# Shaping a nanobody against a putative pre-16S rRNA nuclease

The target is a putative pre-16S rRNA nuclease from Candidatus Azambacteria, possibly a single domain of the protein.

Target sequence: MKYLGIDYGEKRIGIAVSDDNGMIAFPHATIENISSTLAEIKKICDAEKPVQIVIGMPMLIGEVSPFMRTIRMFGDALARFVQIPVVYENEIFTTKMATRDGAKKNTLDQSSAALILQSWIDRNRKKE

The binder is a 112-residue nanobody, numbered sequentially along its chain.

Starting sequence: EVQLVESGGGLVQAGGSLRLSCVASGITNGLINMAWYRQPPGNERDWVATIIHDVTDYADSVKGRFTVSRDNAKNTLYLQMNSLEPEDTATYYCWDENREIWGQGTLVTVSS

A model of the two together, with the target as the first chain:
């Protein structure tokens, strides 16, 4: 079973795909966040046939931010458009590369999507 | 240069309806993440409604009375406002979230 990971941003969206066994996440693509975005993601879903989409969710303790609303609304639109269920991975659970200004700027959006997806895979595998 | 221009505001009696328009110029990729905000006299700007692709969400105070929609062929965002109440009196602003730009606003006054 394959999974798709998404790092949502206002300008760009990072995409990751798992292996056929849903064990290891790989960076796949970075696309622009524009009117054709859902169609572009659908092309990836048609090719890779994931059974679950995982979207990173930046969490603020005790409050729902406008950006969290945006991500949830994007996820709802995407789930209906591609007919694949969406879940959210709290970005507190993700392991990211060590951050210095240069190191953080060198991380590709698709690499961030892979970290998000891998975090979700690891957490769900531990339930077994 | 990208600009947002609202229209359709005016004076209306309570229980009435208005339709606001927000026309975007200088846009080639259509409207994506769009919202309506309003600023009542002497108060802060409050969120009203958001549309992202084909998904909509509303502030509790306007649910069931207001409907946000858009026509990408015309690069136009709409707000249909029904069952207007005096507390809906405000300047209404269009917001393009992706480009982070505001319109100039259109005044809606609801009299009792």
């Amino acid at each position: 079973m394959k999974y798709l990971g998404i790092d949502y941003g206002e300008k760009r969206i990072g995409i990751a795909v798992s292996d056929d066994n849903g064990m290891i996440a790989f960076p796949h693509a970075t696309i622009e966040n524009i009117s054709s975005t859902l169609a572009e993601i659908k092309k990836i879903c048609d090719a890779e046939k994931p059974v679950q989409i995982v979207i990173g969710m930046p969490m603020l303790i005790g409050e729902v931010s406008p950006f969290m609303r945006t991500i949830r609304m994007f996820g709802d639109a995407l789930a209906r458009f591609v007919q694949i269920p969406v879940v959210y991975e709290n970005e507190i659970f993700t392991t990211k590369m060590a951050t210095r200004d240069g190191a953080k700027k060198n991380t590709l959006d698709q690499s961030s999507a892979a970290l998000i997806l891998q975090s979700w895979i690891d957490r769900n595998r531990k339930k077994e | 240069e990208v600009q947002l221009v609202e229209s359709g505001g005016g004076l209306v009696q309570a229980g009435g309806s208005l339709r606001l328009s927000c026309v975007a110029s200088g846009i080639t990729n259509g409207l994506i993440n769009m919202a309506w905000y309003r600023q009542p006299p002497g108060n802060e700007r409050d969120w009203v409604a958001t549309i992202i692709h084909d998904v909509t969400d509303y502030a509790d105070s306007v649910k069931g009375r207001f409907t946000v929609s858009r026509d990408n062929a015309k690069n136009t965002l709409y707000l249909q406002m029904n069952s207007l109440e005096p507390e809906d009196t405000a300047t209404y602003y269009c917001w393009d979230e992706n480009r982070e730009i505001w319109g100039q606003g259109t005044l809606v006054t609801v009299s009792s």

The site on the target combines a helical face, including R69, T70, M73, F74, A77 and R80, with nearby Y8, E10, K11 and the stretch from N33 to L38. Both chains have an N33 at the start.

All structures and binding outcomes here are computed, not measured. Each variant is built on the best design so far, its parent, and compared with it.

## 1. I32Q and N98Q

After I32Q in CDR1 and N98Q in CDR3, the binder is predicted to match the parent's affinity. Glutamine 32 largely gives up isoleucine's packing against target I34 and S35, while the longer Q98 hydrogen-bonds to the backbone of target E10 and N33. Loss and gain may cancel, and the parent stays.

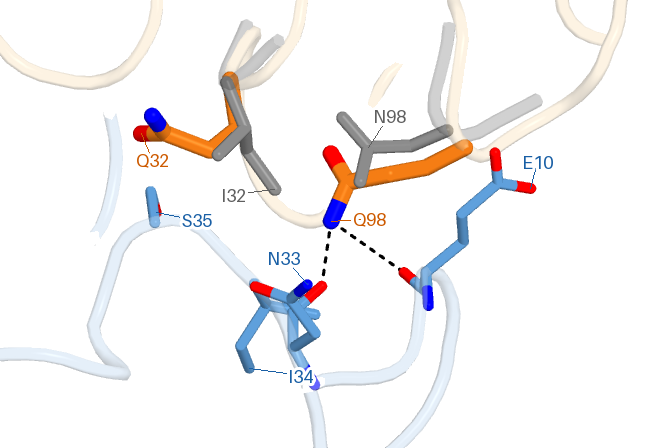
I32Q and N98Q beside target E10, N33, I34 and S35, with old side chains gray, new ones orange and target residues blue. Here and below, any dashes link polar atoms that lie close in one sampled model; a bond that most other predictions lack is treated as absent in the text.

## 2. H53V and V55I

With H53V and V55I in CDR2, the modelled binder grips the target far less avidly. In the parent, H53 rests on target L38 and A77, and V55 on M73, D76 and A77. The variant has no reliable pose, so its contacts cannot explain the loss. Neither replacement is kept.

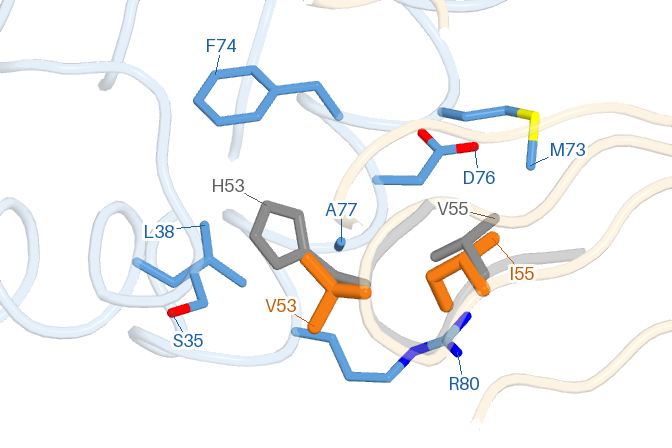
H53V and V55I with target L38, M73, D76 and A77.

## 3. I52W and E97H

For I52W in CDR2 with E97H in CDR3, we'd expect much weaker binding than the parent's. I52 packs against target T70 and M73, and E97 hydrogen-bonds to T70. Again no dependable pose emerges. Tryptophan may be too bulky, or the hydrogen bond may be missed; both replacements are dropped.

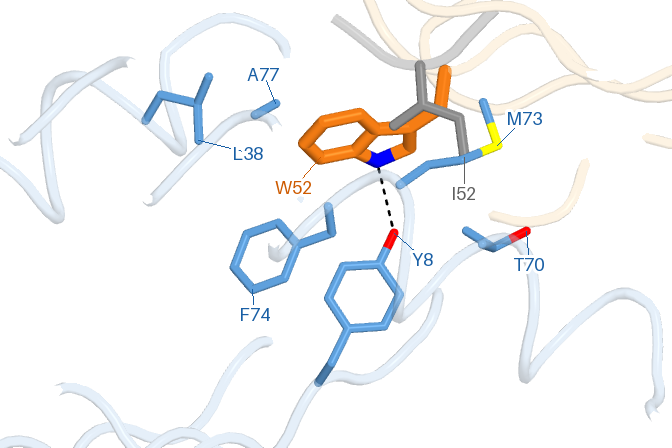
I52W with target T70, M73 and F74.

## 4. I52V

I52V is predicted to enhance affinity. Valine keeps the contacts with target T70 and M73 and adds F74, although binder N29 loses its hydrogen bond to the S35 backbone. Being one carbon smaller, valine may let CDR2 settle more snugly against the helix. This variant becomes the parent.

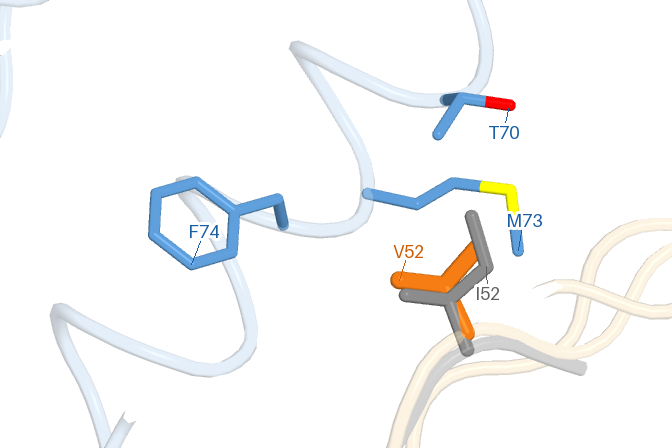
I52V with target T70, M73 and F74.

## 5. E100K

After E100K in CDR3, computed affinity stays about level. Lysine turns a like-charge encounter with target E10 into a salt bridge, and binder N29 regains hydrogen bonding to S35. These apparent gains bring no clear benefit, perhaps because water screens the charges. The parent is unchanged.

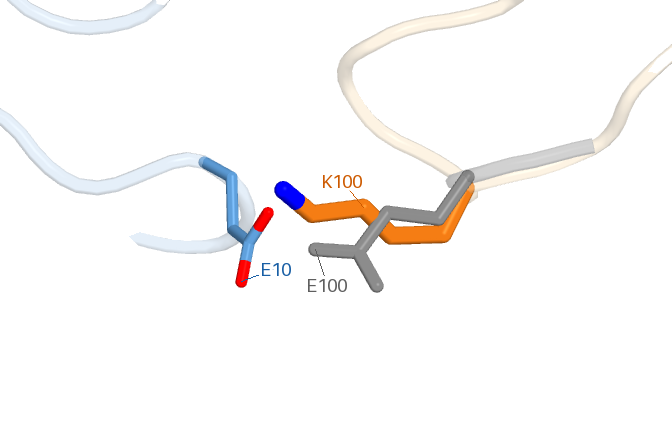
E100K with target E10.

## 6. H53F and N98K

With H53F and N98K, the binder is expected to bind more avidly. Where histidine touched target L38, the more hydrophobic phenylalanine spreads across S35, T37, L38 and F74. Position 98 trades a hydrogen bond to the E10 backbone for one to the target's N33 backbone, and lies along E10 and K11. Either replacement could drive the gain, and both are carried forward.

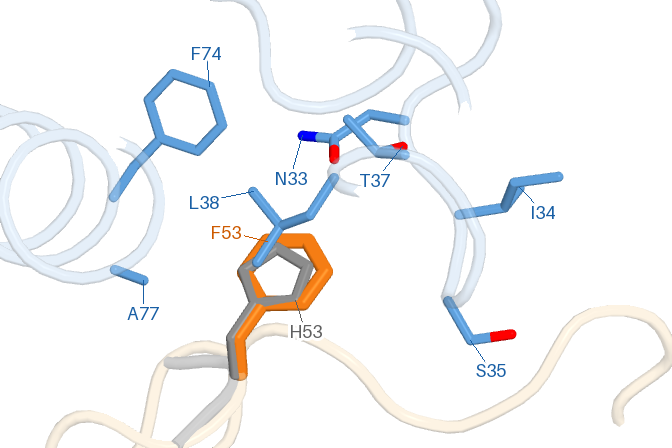
H53F with target S35, T37, L38 and F74.

## 7. I32V

For the I32V variant, we'd expect binding on par with the parent's. Valine still packs against target N33 and I34 but no longer reaches S35, while binder F53 picks up A77. Isoleucine's extra carbon seems dispensable, but with nothing gained, I32 stays.

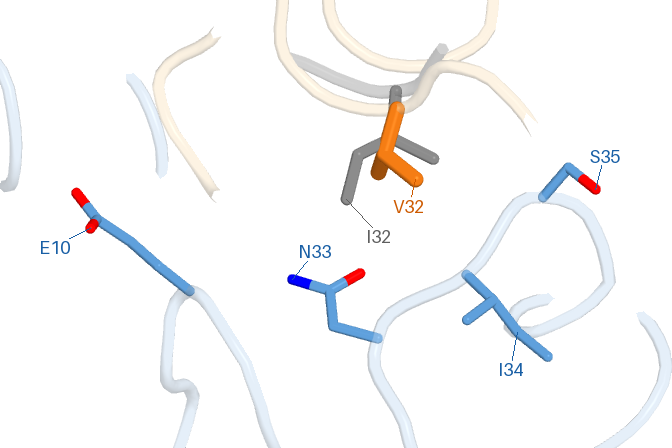
I32V with target N33, I34 and S35.

## 8. N29G and I32V

N29G and I32V, both in CDR1, are predicted to preserve affinity. Glycine gives up asparagine's packing on target I34 and forms a backbone-to-backbone hydrogen bond with S35. V32 behaves as it did alone, so the exchange at 29 looks roughly even here. Neither is adopted.

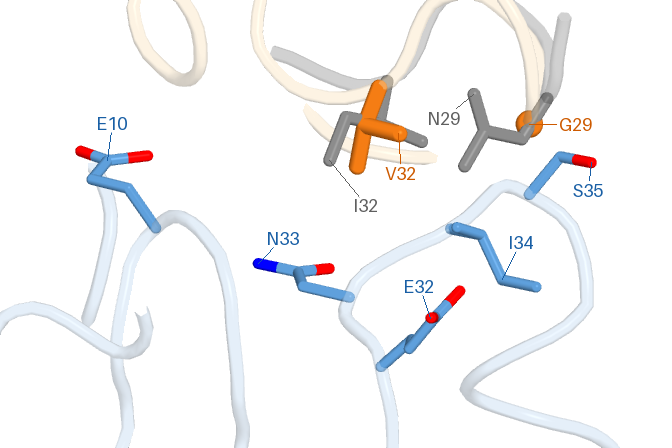
N29G and I32V with target N33, I34 and S35.

## 9. N33G and D57K

After N33G in CDR1 and D57K in CDR2, the binder shows a predicted loss in affinity. Glycine removes the hydrogen bond to target Y8, while K57 touches M73 as aspartate did. Glycine may loosen the loop, or lysine may be unwelcome near the target's positively charged R69. The parent stands.

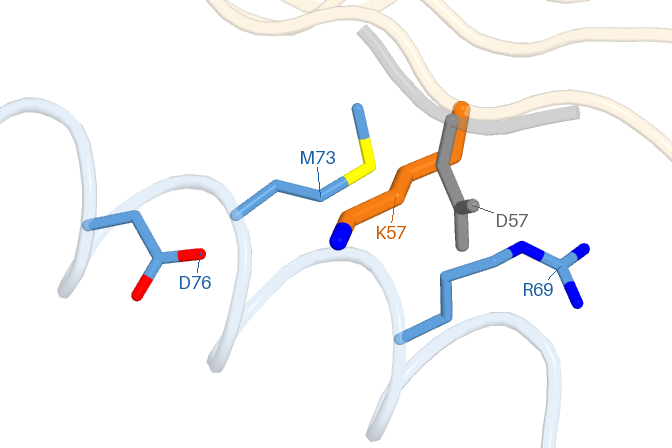
D57K with target R69, M73 and D76.

## 10. V52I and E100D

With V52I and E100D, the modelled binder holds the target less avidly. Isoleucine loses valine's contact with target F74, and binder F53 leaves T37. D100 withdraws from its like-charged neighbour, target E10, which should do little harm. Given variant 4, isoleucine is the likelier cause, and both are discarded.

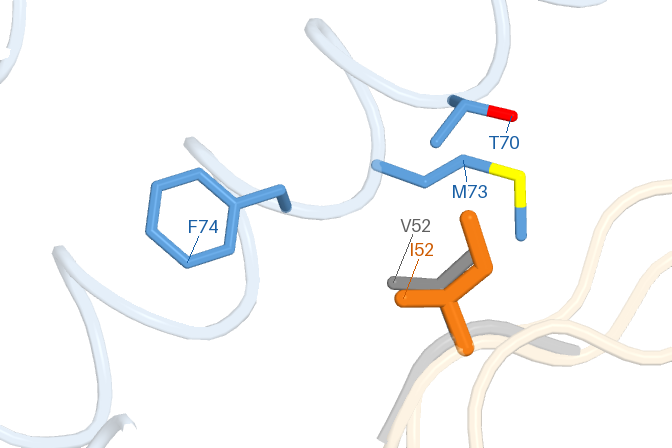
V52I with target T70, M73 and F74.

## 11. E97R and K98Q

For E97R and K98Q in CDR3, we'd expect weaker binding. Arginine forms a salt bridge with target E10 and reaches P66 and F67, but abandons glutamate's hydrogen bond and packing with T70. Q98 hydrogen-bonds to the target backbone but loses K11. The new charge pair apparently cannot offset these losses, so the parent remains.

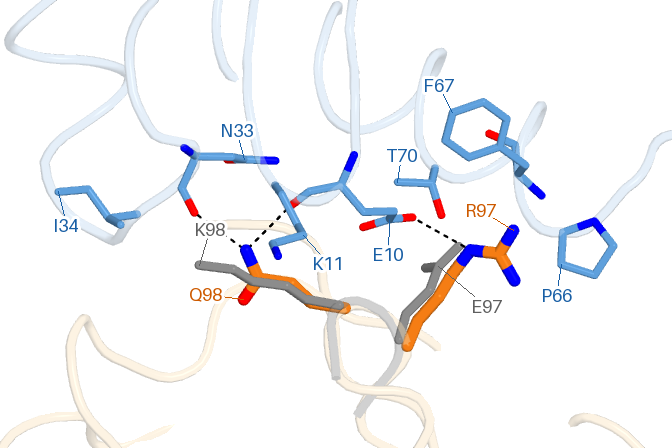
E97R and K98Q with target E10, K11, N33, P66, F67 and T70.

## 12. T56E and D57T

T56E and D57T in CDR2 are predicted to reduce affinity sharply. Position 56 only grazes target M73 before and after, while T57 keeps M73 and adds R69. Binder K98 loses target K11, but the contacts hardly account for so large a drop. Both are set aside.

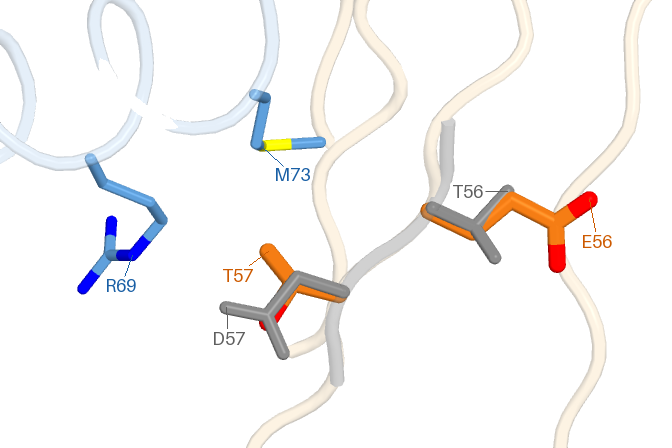
T56E and D57T with target R69 and M73.

## 13. V52I and V55L

After V52I and V55L, computed affinity falls far below the parent's. Isoleucine touches target M73 and F74 but loses T70, and leucine meets the same M73, D76 and A77 as valine. CDR1 also loses some packing, suggesting that the added bulk shifts the nanobody on the helix. Both valines stay.

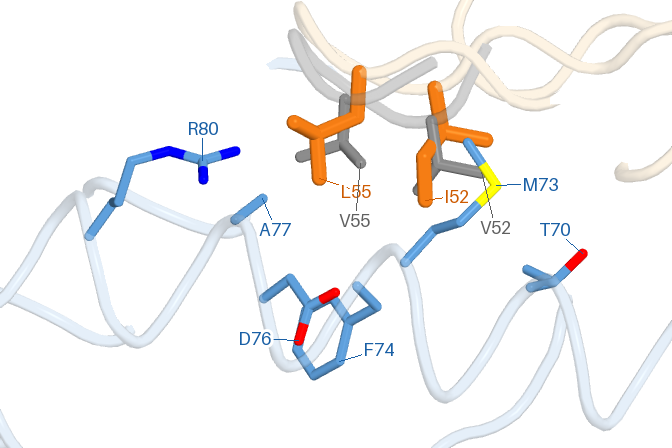
V52I and V55L with target T70, M73, F74, D76 and A77.

## 14. N29G and N33A

With N29G and N33A, the binder is predicted to bind more avidly. G29 again swaps packing on target I34 for a backbone hydrogen bond with S35. A33 gives up the bond to Y8 and only brushes T70, so that bond appears dispensable.

N29G looked neutral in variant 8, which hints at alanine or the combination. Alanine may spare the cost of burying a polar group while keeping the loop firmer than glycine would, though neither replacement is tested alone. This is the new parent.

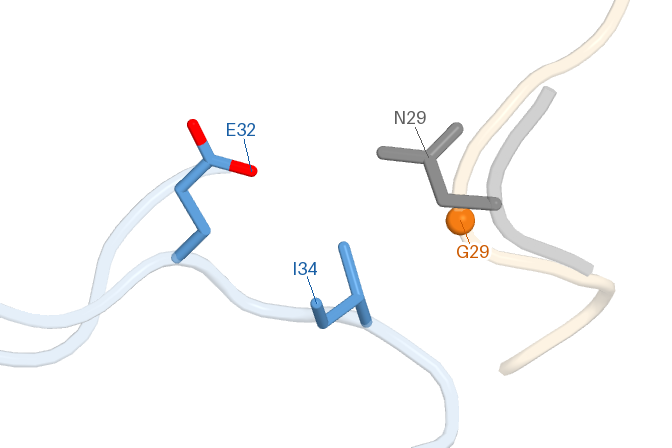
N29G with target E32 and I34.

## 15. G30F

For G30F in CDR1, we'd expect weaker binding. Glycine has no lasting target contact, whereas phenylalanine packs against S35. However, neighbouring G29 loses its backbone hydrogen bond to that residue, suggesting that the loop's shape matters more than the added contact. G30 is retained.

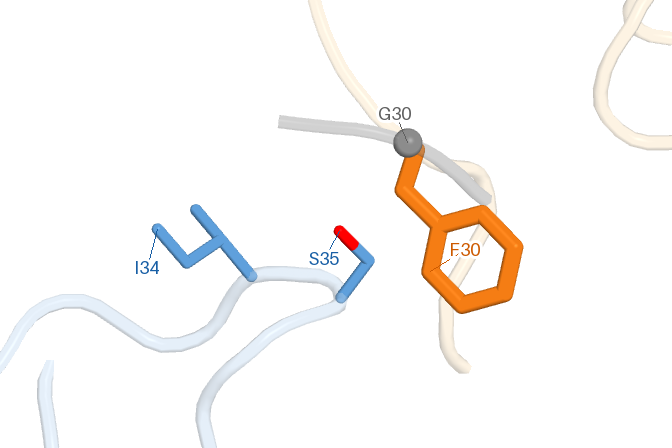
G30F with target I34 and S35.

## 16. D54E and T56S

D54E and T56S in CDR2 are predicted to leave affinity about the same. The longer glutamate loses aspartate's salt bridge with target R80, and serine, like threonine, only skims M73. The bridge seems to contribute little, and the parent stays.

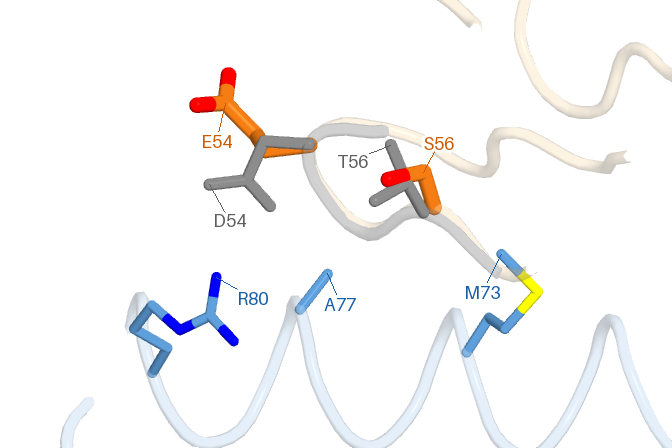
D54E and T56S with target M73, A77 and R80.

## The resulting design

The best design overall is variant 14, carrying N29G, N33A, I52V, H53F and N98K. It has a confidently modelled interface and is predicted to bind far better than the starting nanobody.

Final sequence: EVQLVESGGGLVQAGGSLRLSCVASGITGGLIAMAWYRQPPGNERDWVATIVFDVTDYADSVKGRFTVSRDNAKNTLYLQMNSLEPEDTATYYCWDEKREIWGQGTLVTVSS

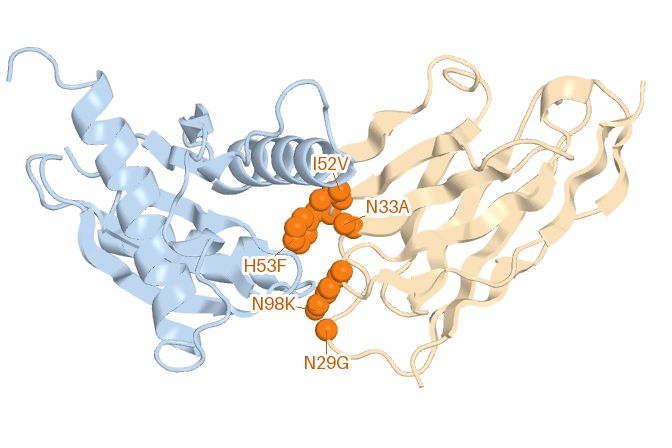
The final complex, with the target pale blue, the binder pale orange and side chains that differ from the start as orange spheres.

## What this target wants

The predictions favor a closely fitted, hydrophobic CDR2. Binder V52 sits against target T70, M73 and F74, V55 against M73, D76 and A77, and aromatic F53 against T37, L38 and F74. Binder W47, T50 and D57 extend this surface over R69 and M73. The clearest evidence is for valine at 52, the only gain traced to a single replacement.

In CDR1, the favored arrangement has glycines at 29 and 30, allowing a backbone hydrogen bond to target S35, with isoleucine or valine at 32 and alanine at 33. In CDR3, it has E97 hydrogen-bonding to target T70 and K98 to the target's N33 backbone.

The predictions argue against extra bulk at binder positions 30, 52 and 55, and for caution in replacing D57 or E97, though the evidence at 55, 57 and 97 comes only from paired replacements. Salt bridges to target E10 or R80 show no clear predicted benefit, so close fit appears to matter more here than charge pairing.